A minibinder against a Streptomyces SH3 domain-containing protein

The target was an SH3 domain-containing protein from Streptomyces.

Target sequence: MKKIRYASVAALLALGLAAGSAGSAGAAPAGSERPGLRAGERALPGEVSAQRTFTTWATKVNVRHNNADWGACNTSPSVANCPDVQGRVNPGDYFEAWCQKEGSQTVGGNPYWVYVIMPSFEGWMASYYVDHPDNVLPDVAWCG

Starting binder sequence: QEVVAIVADILENGKKPSKKEIRKYARELYKLMVEAVKNGEPESIYEELQTMLYALGAMYFSQ

Folding the sequences together gives this model.
Amino acid sequence: MKKIRYASVAALLALGLAAGSAGSAGAAPAGSERPGLRAGERALPGEVSAQRTFTTWATKVNVRHNNADWGACNTSPSVANCPDVQGRVNPGDYFEAWCQKEGSQTVGGNPYWVYVIMPSFEGWMASYYVDHPDNVLPDVAWCG
Amino acid sequence: QEVVAIVADILENGKKPSKKEIRKYARELYKLMVEAVKNGEPESIYEELQTMLYALGAMYFSQ
Repeated sequence: MKKIRYASVAALLALGLAAGSAGSAGAAPAGSERPGLRAGERALPGEVSAQRTFTTWATKVNVRHNNADWGACNTSPSVANCPDVQGRVNPGDYFEAWCQKEGSQTVGGNPYWVYVIMPSFEGWMASYYVDHPDNVLPDVAWCG
Repeated sequence: QEVVAIVADILENGKKPSKKEIRKYARELYKLMVEAVKNGEPESIYEELQTMLYALGAMYFSQ
């Protein structure tokens, strides 16, 4: 079954980019707000997308894969199975968490690894470095 | 955007892009999510893009 949502999103983005953003700063919609039903009313970084978007508390955190064997890395994330650094994240770099799973290496007492998406790279990161108090990240699916 | 149409086609029509292509599309979709927040786009746009990104993830790890 086709999902009309995907086609609608493409059309809406095209329209929104064409003309719509010029006037909102000087005339913040007067008293009018979307009902306070969503946390992201102010559209601050990370608030509306906090469900599956995170940052790190540490500097230069490695995001890893295995350029020669993606399967070995994806099956059991660890430094040994994912030796190739794809990029690094610092505090305030927000990434999307695709899914999480237990890896073969515990880091900081946290056995979980998360597959993170950044604009220019993606890969596995030890969940210990995610700026979140729990080992298991909320609203992030298991990688199966 | 063009990547949204491409991913929509993949998901709606059961296409099988390579894992390399899926990773690339995921990054491109995330760029659009960041732009949507930055441009003050409706939250529904962000949520739709995130849904597409998540669907690609399910595809990536099922292979």

Every structure described here, like every gain, loss or lack of change in binding, was estimated by computation rather than measured.

The first variant changed the binder's leucine 11 to methionine, lysine 20 to leucine and glutamate 43 to valine. Leu11 had rested against the target's Tyr6 and Lys20 against its Trp70, while Glu43 had grazed its Val48. Predicted affinity fell sharply. The binder could not be placed reliably on the target, and no single swap could be blamed.

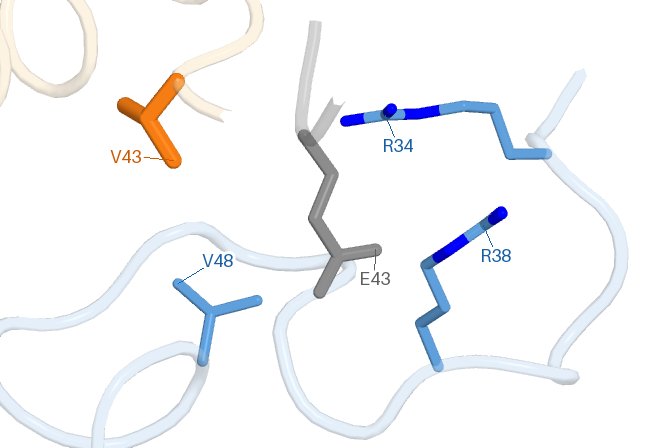
Glutamate 43 to valine near target Arg34, Arg38 and Val48, with the old side chain gray, the new one orange and target residues blue. Dashes in these pictures mark polar contacts in a single prediction; some don't hold up in repeat predictions, and the text doesn't count them.

Next came lysine 31 to tyrosine, tyrosine 46 to serine and tyrosine 54 to methionine. On the target, Lys31 had touched Pro119, Tyr46 had met Ser49 and hydrogen-bonded to Thr53, and Tyr54 had leaned on Arg52. This was a much poorer predicted binder than the starting design. Its position was uncertain, but removing two aromatic rings from the third helix may have cost useful contact surface.

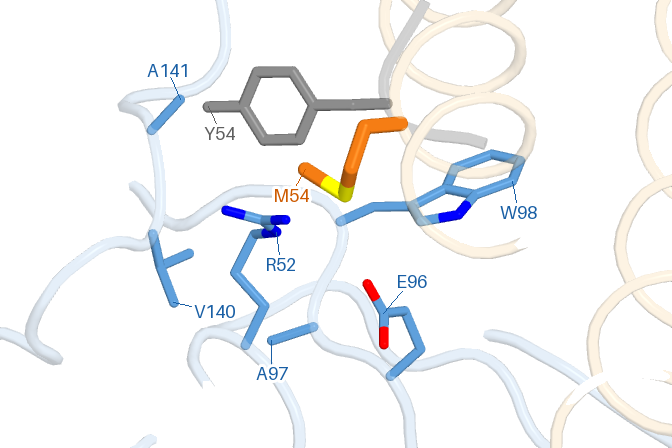
Tyrosine 54 to methionine, with target Arg52, Glu96 and Trp98.

Another variant combined arginine 27 to tyrosine, tyrosine 54 to aspartate and alanine 55 to methionine. Arg27 had lain along target Pro119, Ser120 and Phe121 and formed a salt bridge with Glu122. Tyr54 had contacted target Arg52, and Ala55 had brushed target Tyr6. The modelled interaction became far weaker, leaving no dependable structure. Tyrosine lacks the positive charge needed for the salt bridge, which was one possible cause.

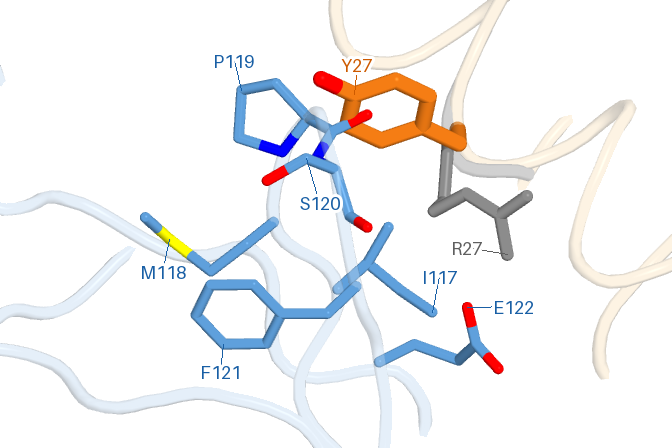
Arginine 27 to tyrosine, beside target residues Ile117 through Glu122.

Methionine 33 to arginine was tried alone, at a second-helix position that had only just reached target Glu96. Predicted binding was reduced. A positive charge near a glutamate might have seemed attractive, but the model found no convincing arrangement, and the contacts did not explain the loss.

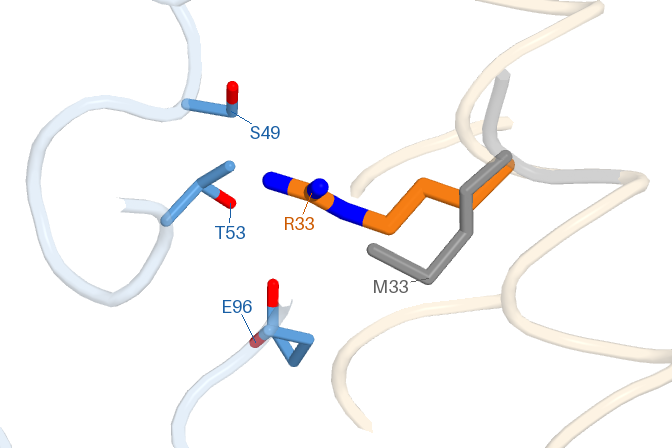
Methionine 33 to arginine, with target Ser49, Thr53 and Glu96.

Tyrosine 30 to phenylalanine came with glutamate 48 to leucine and glutamine 50 to arginine. Tyr30 had nestled among target residues Tyr94 to Glu96 and Ile117 to Pro119, hydrogen-bonding to the Tyr94 backbone. Glu48 had touched target Val9, and Gln50 had hydrogen-bonded to target Glu96. By the model, this variant was less likely to bind. Its contacts could not be trusted, though the missing tyrosine hydroxyl was a plausible contributor.

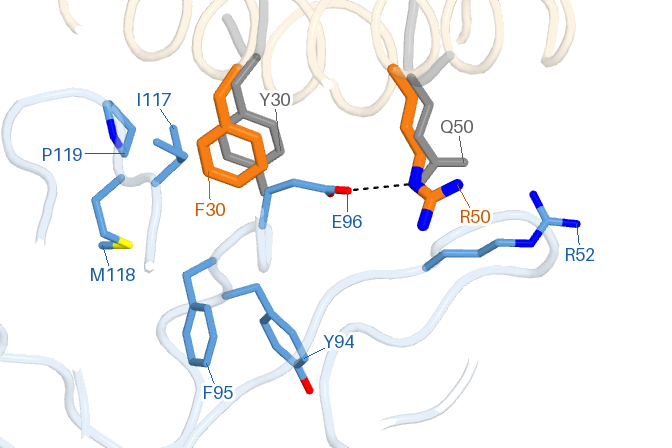
Tyrosine 30 to phenylalanine and glutamine 50 to arginine, with target Tyr94, Glu96 and Ile117.

Glycine 57 to valine added a branched side chain where the third helix had skimmed target Trp98. Predicted affinity dropped steeply, and no clear binding mode emerged. Glycine lets a helix approach another surface closely, so valine may have crowded the tryptophan.

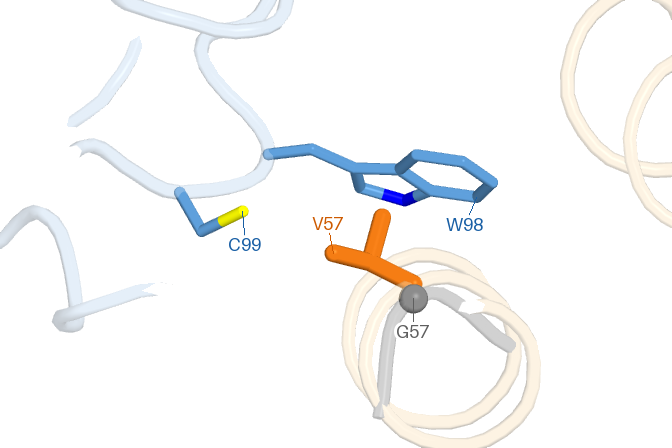
Glycine 57 to valine, beside target Trp98 and Cys99.

Leucine 11 to phenylalanine enlarged a first-helix residue that had sat against target Tyr6. Predicted binding was essentially unchanged, and the swap was not kept. The binder shifted, Phe11 found no lasting partner, and binder Ala8 and Glu12 left Tyr6 while Val4 left target Ala10. That these losses made so little difference suggested that those first-helix contacts contributed little.

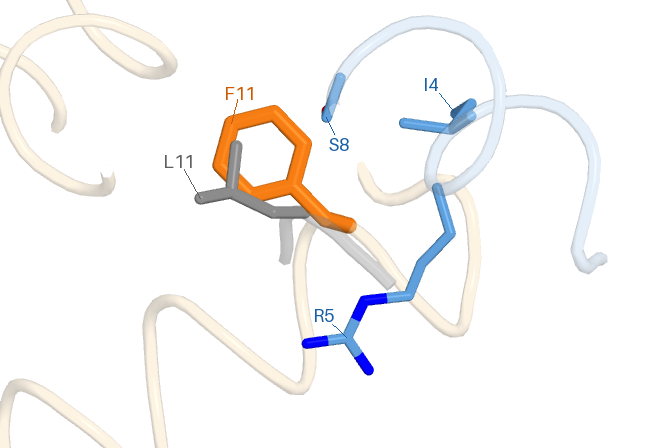
Leucine 11 to phenylalanine, with target Ile4, Arg5 and Ser8.

The starting design then received proline 42 to glutamate, glutamate 48 to tyrosine and leucine 53 to valine. Pro42, in a loop, had made no regular target contact, and Glu48 had met target Val9. Leu53 had pressed against target Glu96 and Trp98, its backbone hydrogen-bonding to the latter. The result was a far poorer predicted binder with no settled position. Valine is shorter than leucine and less suited to helices, so it may have loosened the fit at Trp98, although the swaps were not separated.

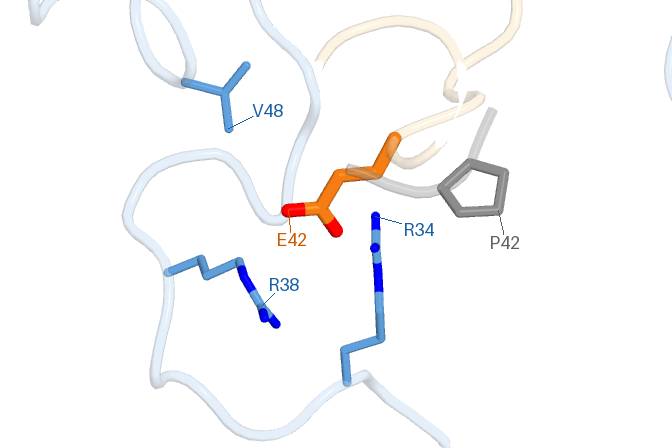
Proline 42 to glutamate, with target Arg34, Arg38 and Val48.

Arginine 27 to glutamine and glutamate 48 to aspartate altered the residues that had paired with target Glu122 and touched target Val9, respectively. Predicted binding was greatly reduced, and the complex could not be modelled with confidence. Both variants lacking Arg27 had now fared badly, consistent with a need for its charge, though neither changed it alone.

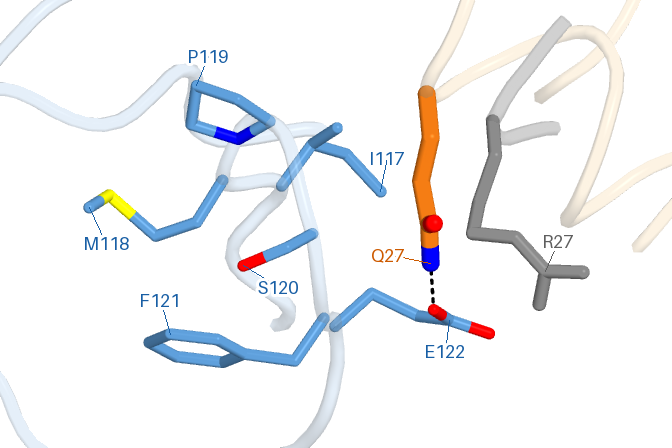
Arginine 27 to glutamine, with target Pro119, Ser120, Phe121 and Glu122.

Tyrosine 30 to phenylalanine was then made by itself, preserving the ring while removing the hydroxyl that could bond to the backbone of target Tyr94. The modelled interaction got weaker. No reliable structure resulted, but the isolated swap implied that this site valued a polar anchor as well as an aromatic ring.

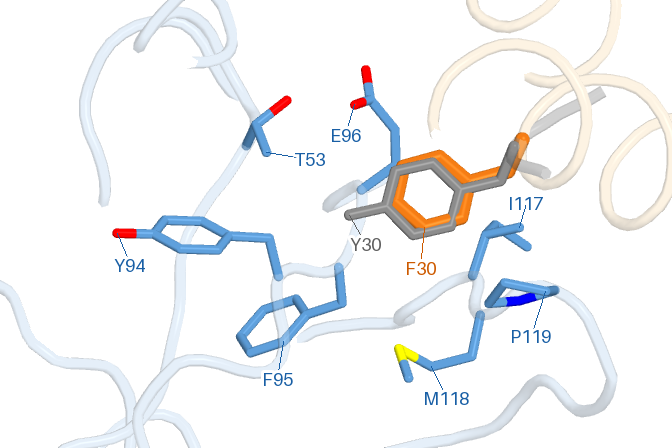
Tyrosine 30 to phenylalanine, among target Tyr94, Phe95, Ile117 and Pro119.

Glutamate 12 to tyrosine, tyrosine 54 to valine and tyrosine 60 to serine followed. Glu12 had contacted target Tyr6, and Tyr54 target Arg52. Tyr60 had hydrogen-bonded to target His65 and Asn74 while lying against Trp98. The model judged the variant much less likely to bind and left its placement unresolved. Serine keeps a hydroxyl but lacks tyrosine's reach and flat face, which may have accounted for part of the loss.

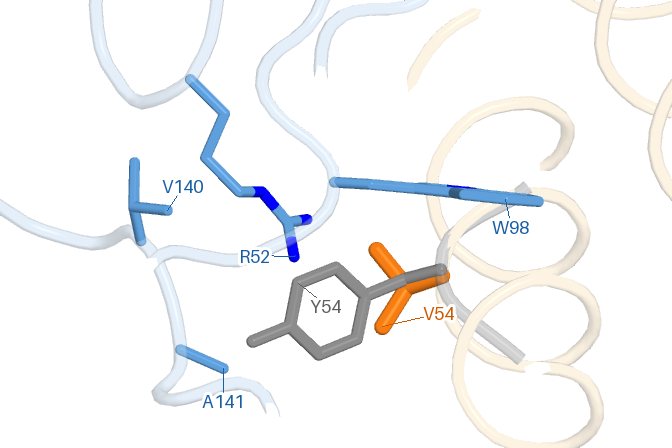
Tyrosine 54 to valine, with target Arg52, Trp98, Val140 and Ala141.

Lysine 19 to proline and lysine 31 to arginine changed second-helix residues that had touched target Trp70 and Pro119, respectively. Predicted affinity rose sharply, and this became the best design so far. Pro19 still met Trp70, while Arg31 stayed against Pro119 and added a hydrogen bond to its backbone, although some packing elsewhere lapsed. Arginine's longer side chain, rich in hydrogen-bond donors, probably suited that backbone, and proline may have steadied the start of the helix. Either swap, or both, could have produced the gain.

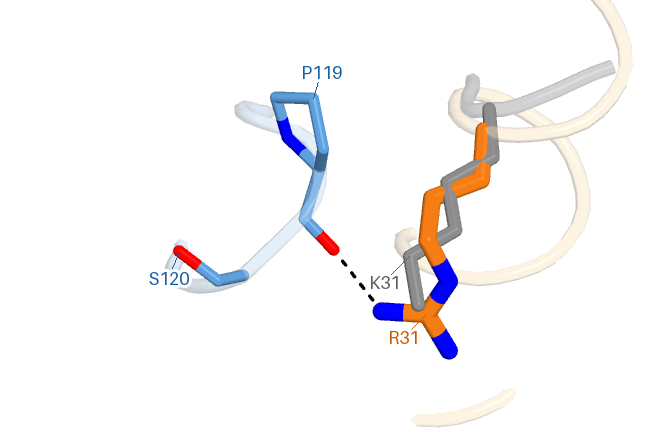
Lysine 31 to arginine, beside target Pro119 and Ser120.

On that background, methionine 59 to valine replaced a third-helix residue with no persistent target contact. Predicted binding improved, and the swap was carried forward. Val59 also stayed clear of the target. Elsewhere, binder Leu56 gained contact with target Trp98 and binder Tyr46 with target Ser49, while binder Ile22 left Trp98 and binder Tyr54 lost a hydrogen bond to target Glu96. The benefit was presumably indirect, as these mixed changes did not explain it.

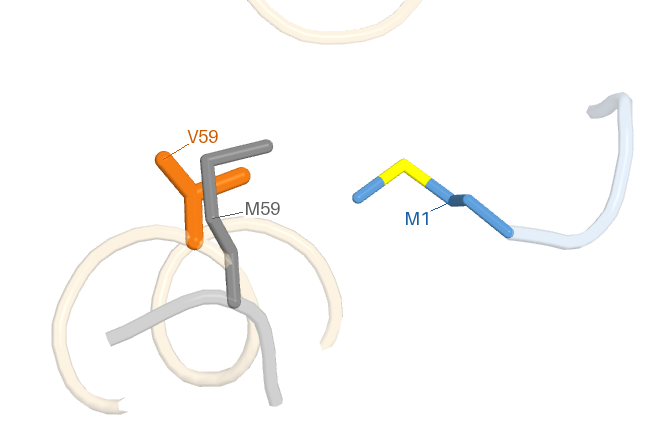
Methionine 59 to valine, with target Met1.

The next variant carried valine 4 to alanine, glutamate 47 to proline and leucine 56 to methionine. On the target, Val4 had touched Val9 and Ala10, Glu47 had grazed Val48, and Leu56 had rested on Trp98. Against the best design so far, the modelled interaction was much weaker, with no credible docking. Proline within a helix breaks backbone hydrogen bonding, making it a reasonable suspect alongside the changed packing at Trp98.

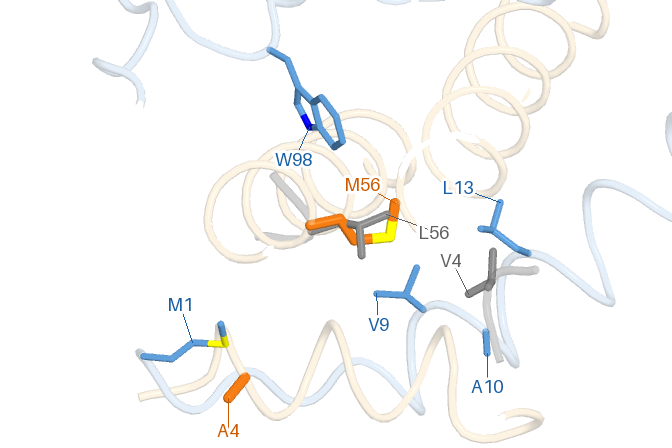
Valine 4 to alanine and leucine 56 to methionine, with target Val9, Ala10 and Trp98.

Valine 4 to leucine was paired with tyrosine 30 to valine. Val4 had lain by target Val9 and Ala10, and Tyr30 had reached across the Ile117 patch to the target's Tyr94 backbone. Predicted affinity fell a long way. Leu4 met target Ala10, Leu13 and Ala14. Val30 retained target Glu96 and Ile117 to Pro119 but lost Phe95 and the bond to Tyr94. Together with the phenylalanine result, this pointed to a need for tyrosine's length and hydroxyl, though Leu4 could have contributed.

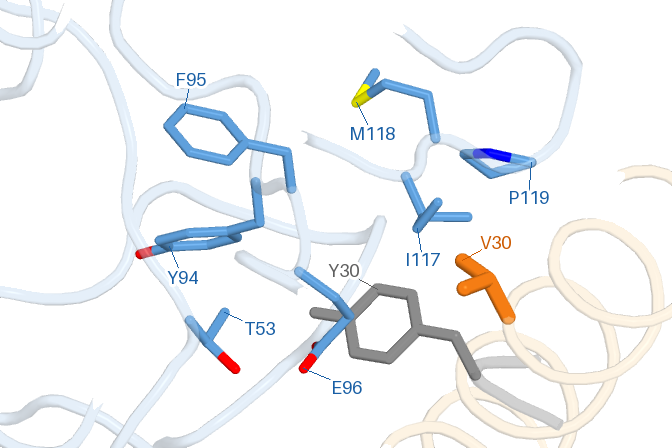
Tyrosine 30 to valine, with target Tyr94, Phe95, Glu96 and Ile117.

Glutamate 2 to aspartate, glutamine 50 to arginine and alanine 58 to lysine were made together. Only Gln50 had engaged the target consistently, touching and hydrogen-bonding to Glu96. This was a better predicted binder, and all three swaps entered the best design so far. Arg50 formed a salt bridge with Glu96, and the binder shifted so that its Tyr46 and Tyr54 hydrogen-bonded to that glutamate and its Met33 lay against it. Tyr46 gave up its bond to target Thr53. Surrounding the carboxylate with a positive charge and hydrogen-bond donors was a likely source of the gain, but Arg50 was never tested alone and had appeared earlier in a poorer variant that lacked Tyr30.

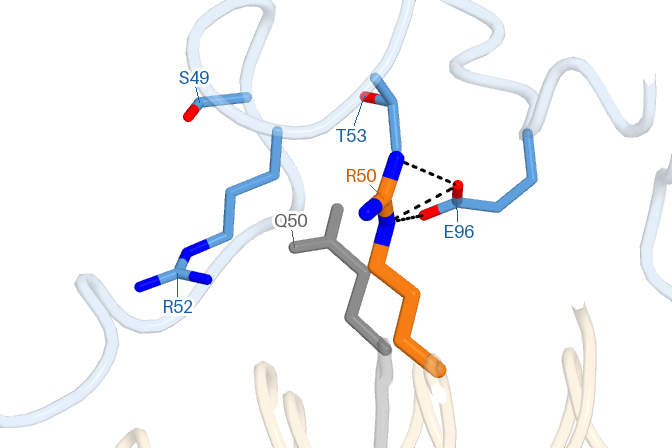
Glutamine 50 to arginine, with target Ser49, Arg52, Thr53 and Glu96.

Glutamate 48 to lysine reversed the charge of a residue that by then only brushed target Ala10. Predicted binding was reduced. The binder moved, and Lys48 held no stable target contact, so direct contacts offered no clear explanation.

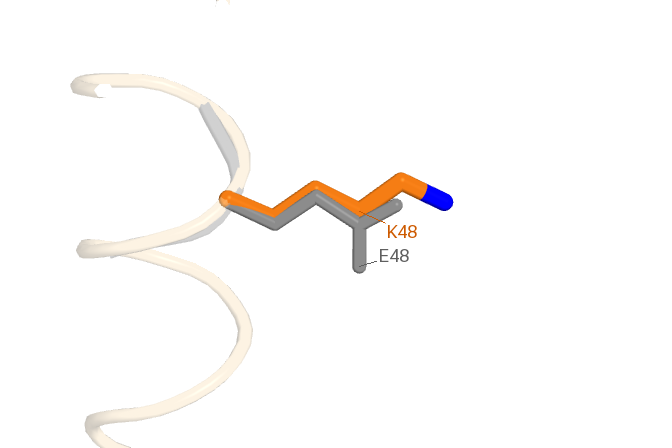
Glutamate 48 to lysine, with no target residue near enough to be drawn.

Glutamate 47 to lysine made the same reversal at a binder residue that had formed a salt bridge with target Arg52. By the model, binding became less likely. Lys47 found no partner, and the binder shifted, its first helix gaining contacts with target Tyr6 and Ala10 while its Leu49 left Tyr6. Exchanging attraction to Arg52 for possible repulsion probably outweighed that added packing.

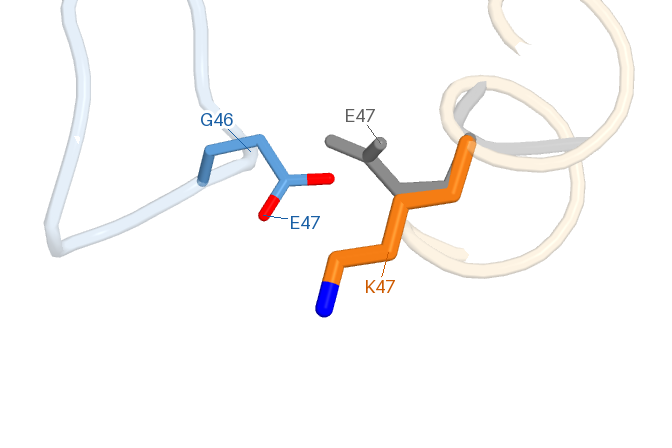
Binder glutamate 47 to lysine, with the target's own Gly46 and Glu47.

Alanine 36 to valine and glycine 57 to methionine enlarged residues that had made only glancing contact with target Leu44 and Trp98, respectively. The modelled interaction weakened greatly. Val36 had no steady partner, whereas Met57 lay against target Trp98 and Cys99 in a shifted complex. As with valine at position 57, added bulk may have displaced the helix despite making contacts of its own, though a cost from Val36 could not be excluded.

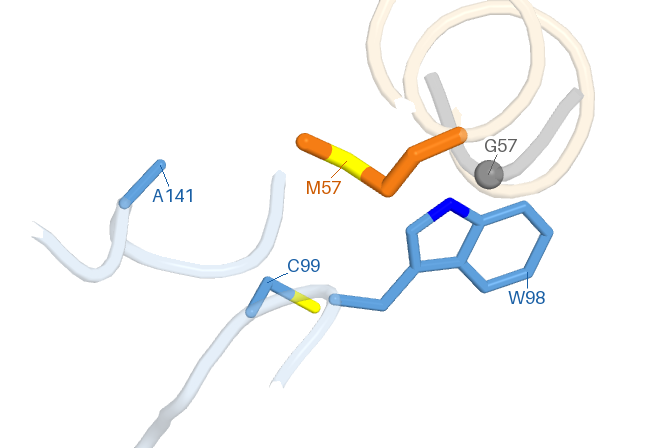
Glycine 57 to methionine, with target Trp98, Cys99 and Ala141.

The best design overall carried Asp2, Pro19, Arg31, Arg50, Lys58 and Val59. It was a far better predicted binder than the starting design, and its interface was modelled with confidence.

Final binder sequence: QDVVAIVADILENGKKPSPKEIRKYARELYRLMVEAVKNGEPESIYEELRTMLYALGKVYFSQ

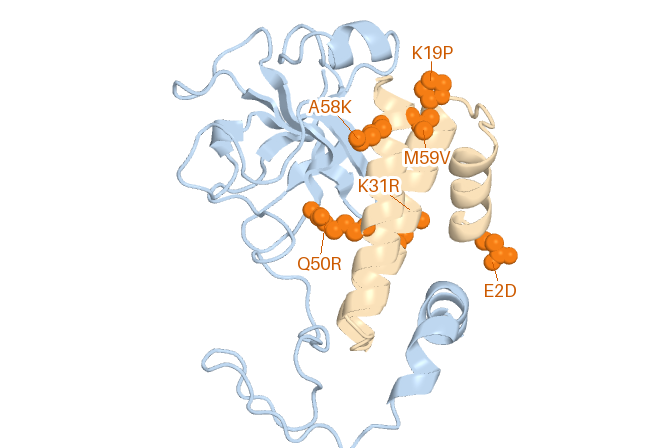
The whole final complex, with the target pale blue, the binder pale orange and side chains that differ from the start as orange spheres.

The predictions favored a binder that held this target mainly through its second and third helices. On the second, they favored tyrosine at position 30, with its ring against target Phe95 and Ile117 to Pro119 and its hydroxyl at the Tyr94 backbone. The best design also placed arginines at 23 and 27 opposite target Glu122, an arginine at 31 at the backbone of target Pro119, and Pro19 and Lys20 against target Trp70.

On the third helix, the favored arrangement met target Glu96 with Arg50, Tyr46 and Tyr54, and target Arg52 with an acidic residue at 47. It enclosed target Trp98 with the hydrophobic and aromatic side chains of Leu53, Tyr54, Leu56, Tyr60 and Phe61, while keeping glycine at 57 and valine at 59. Many of these preferences rested on modelled contacts or combined swaps. Single swaps argued most directly against adding bulk at 57, removing the hydroxyl at 30, or placing arginine at 33 or lysine at 47 or 48. Combined swaps also cautioned against losing Arg27, shrinking the residues around target Trp98, or putting proline inside the third helix.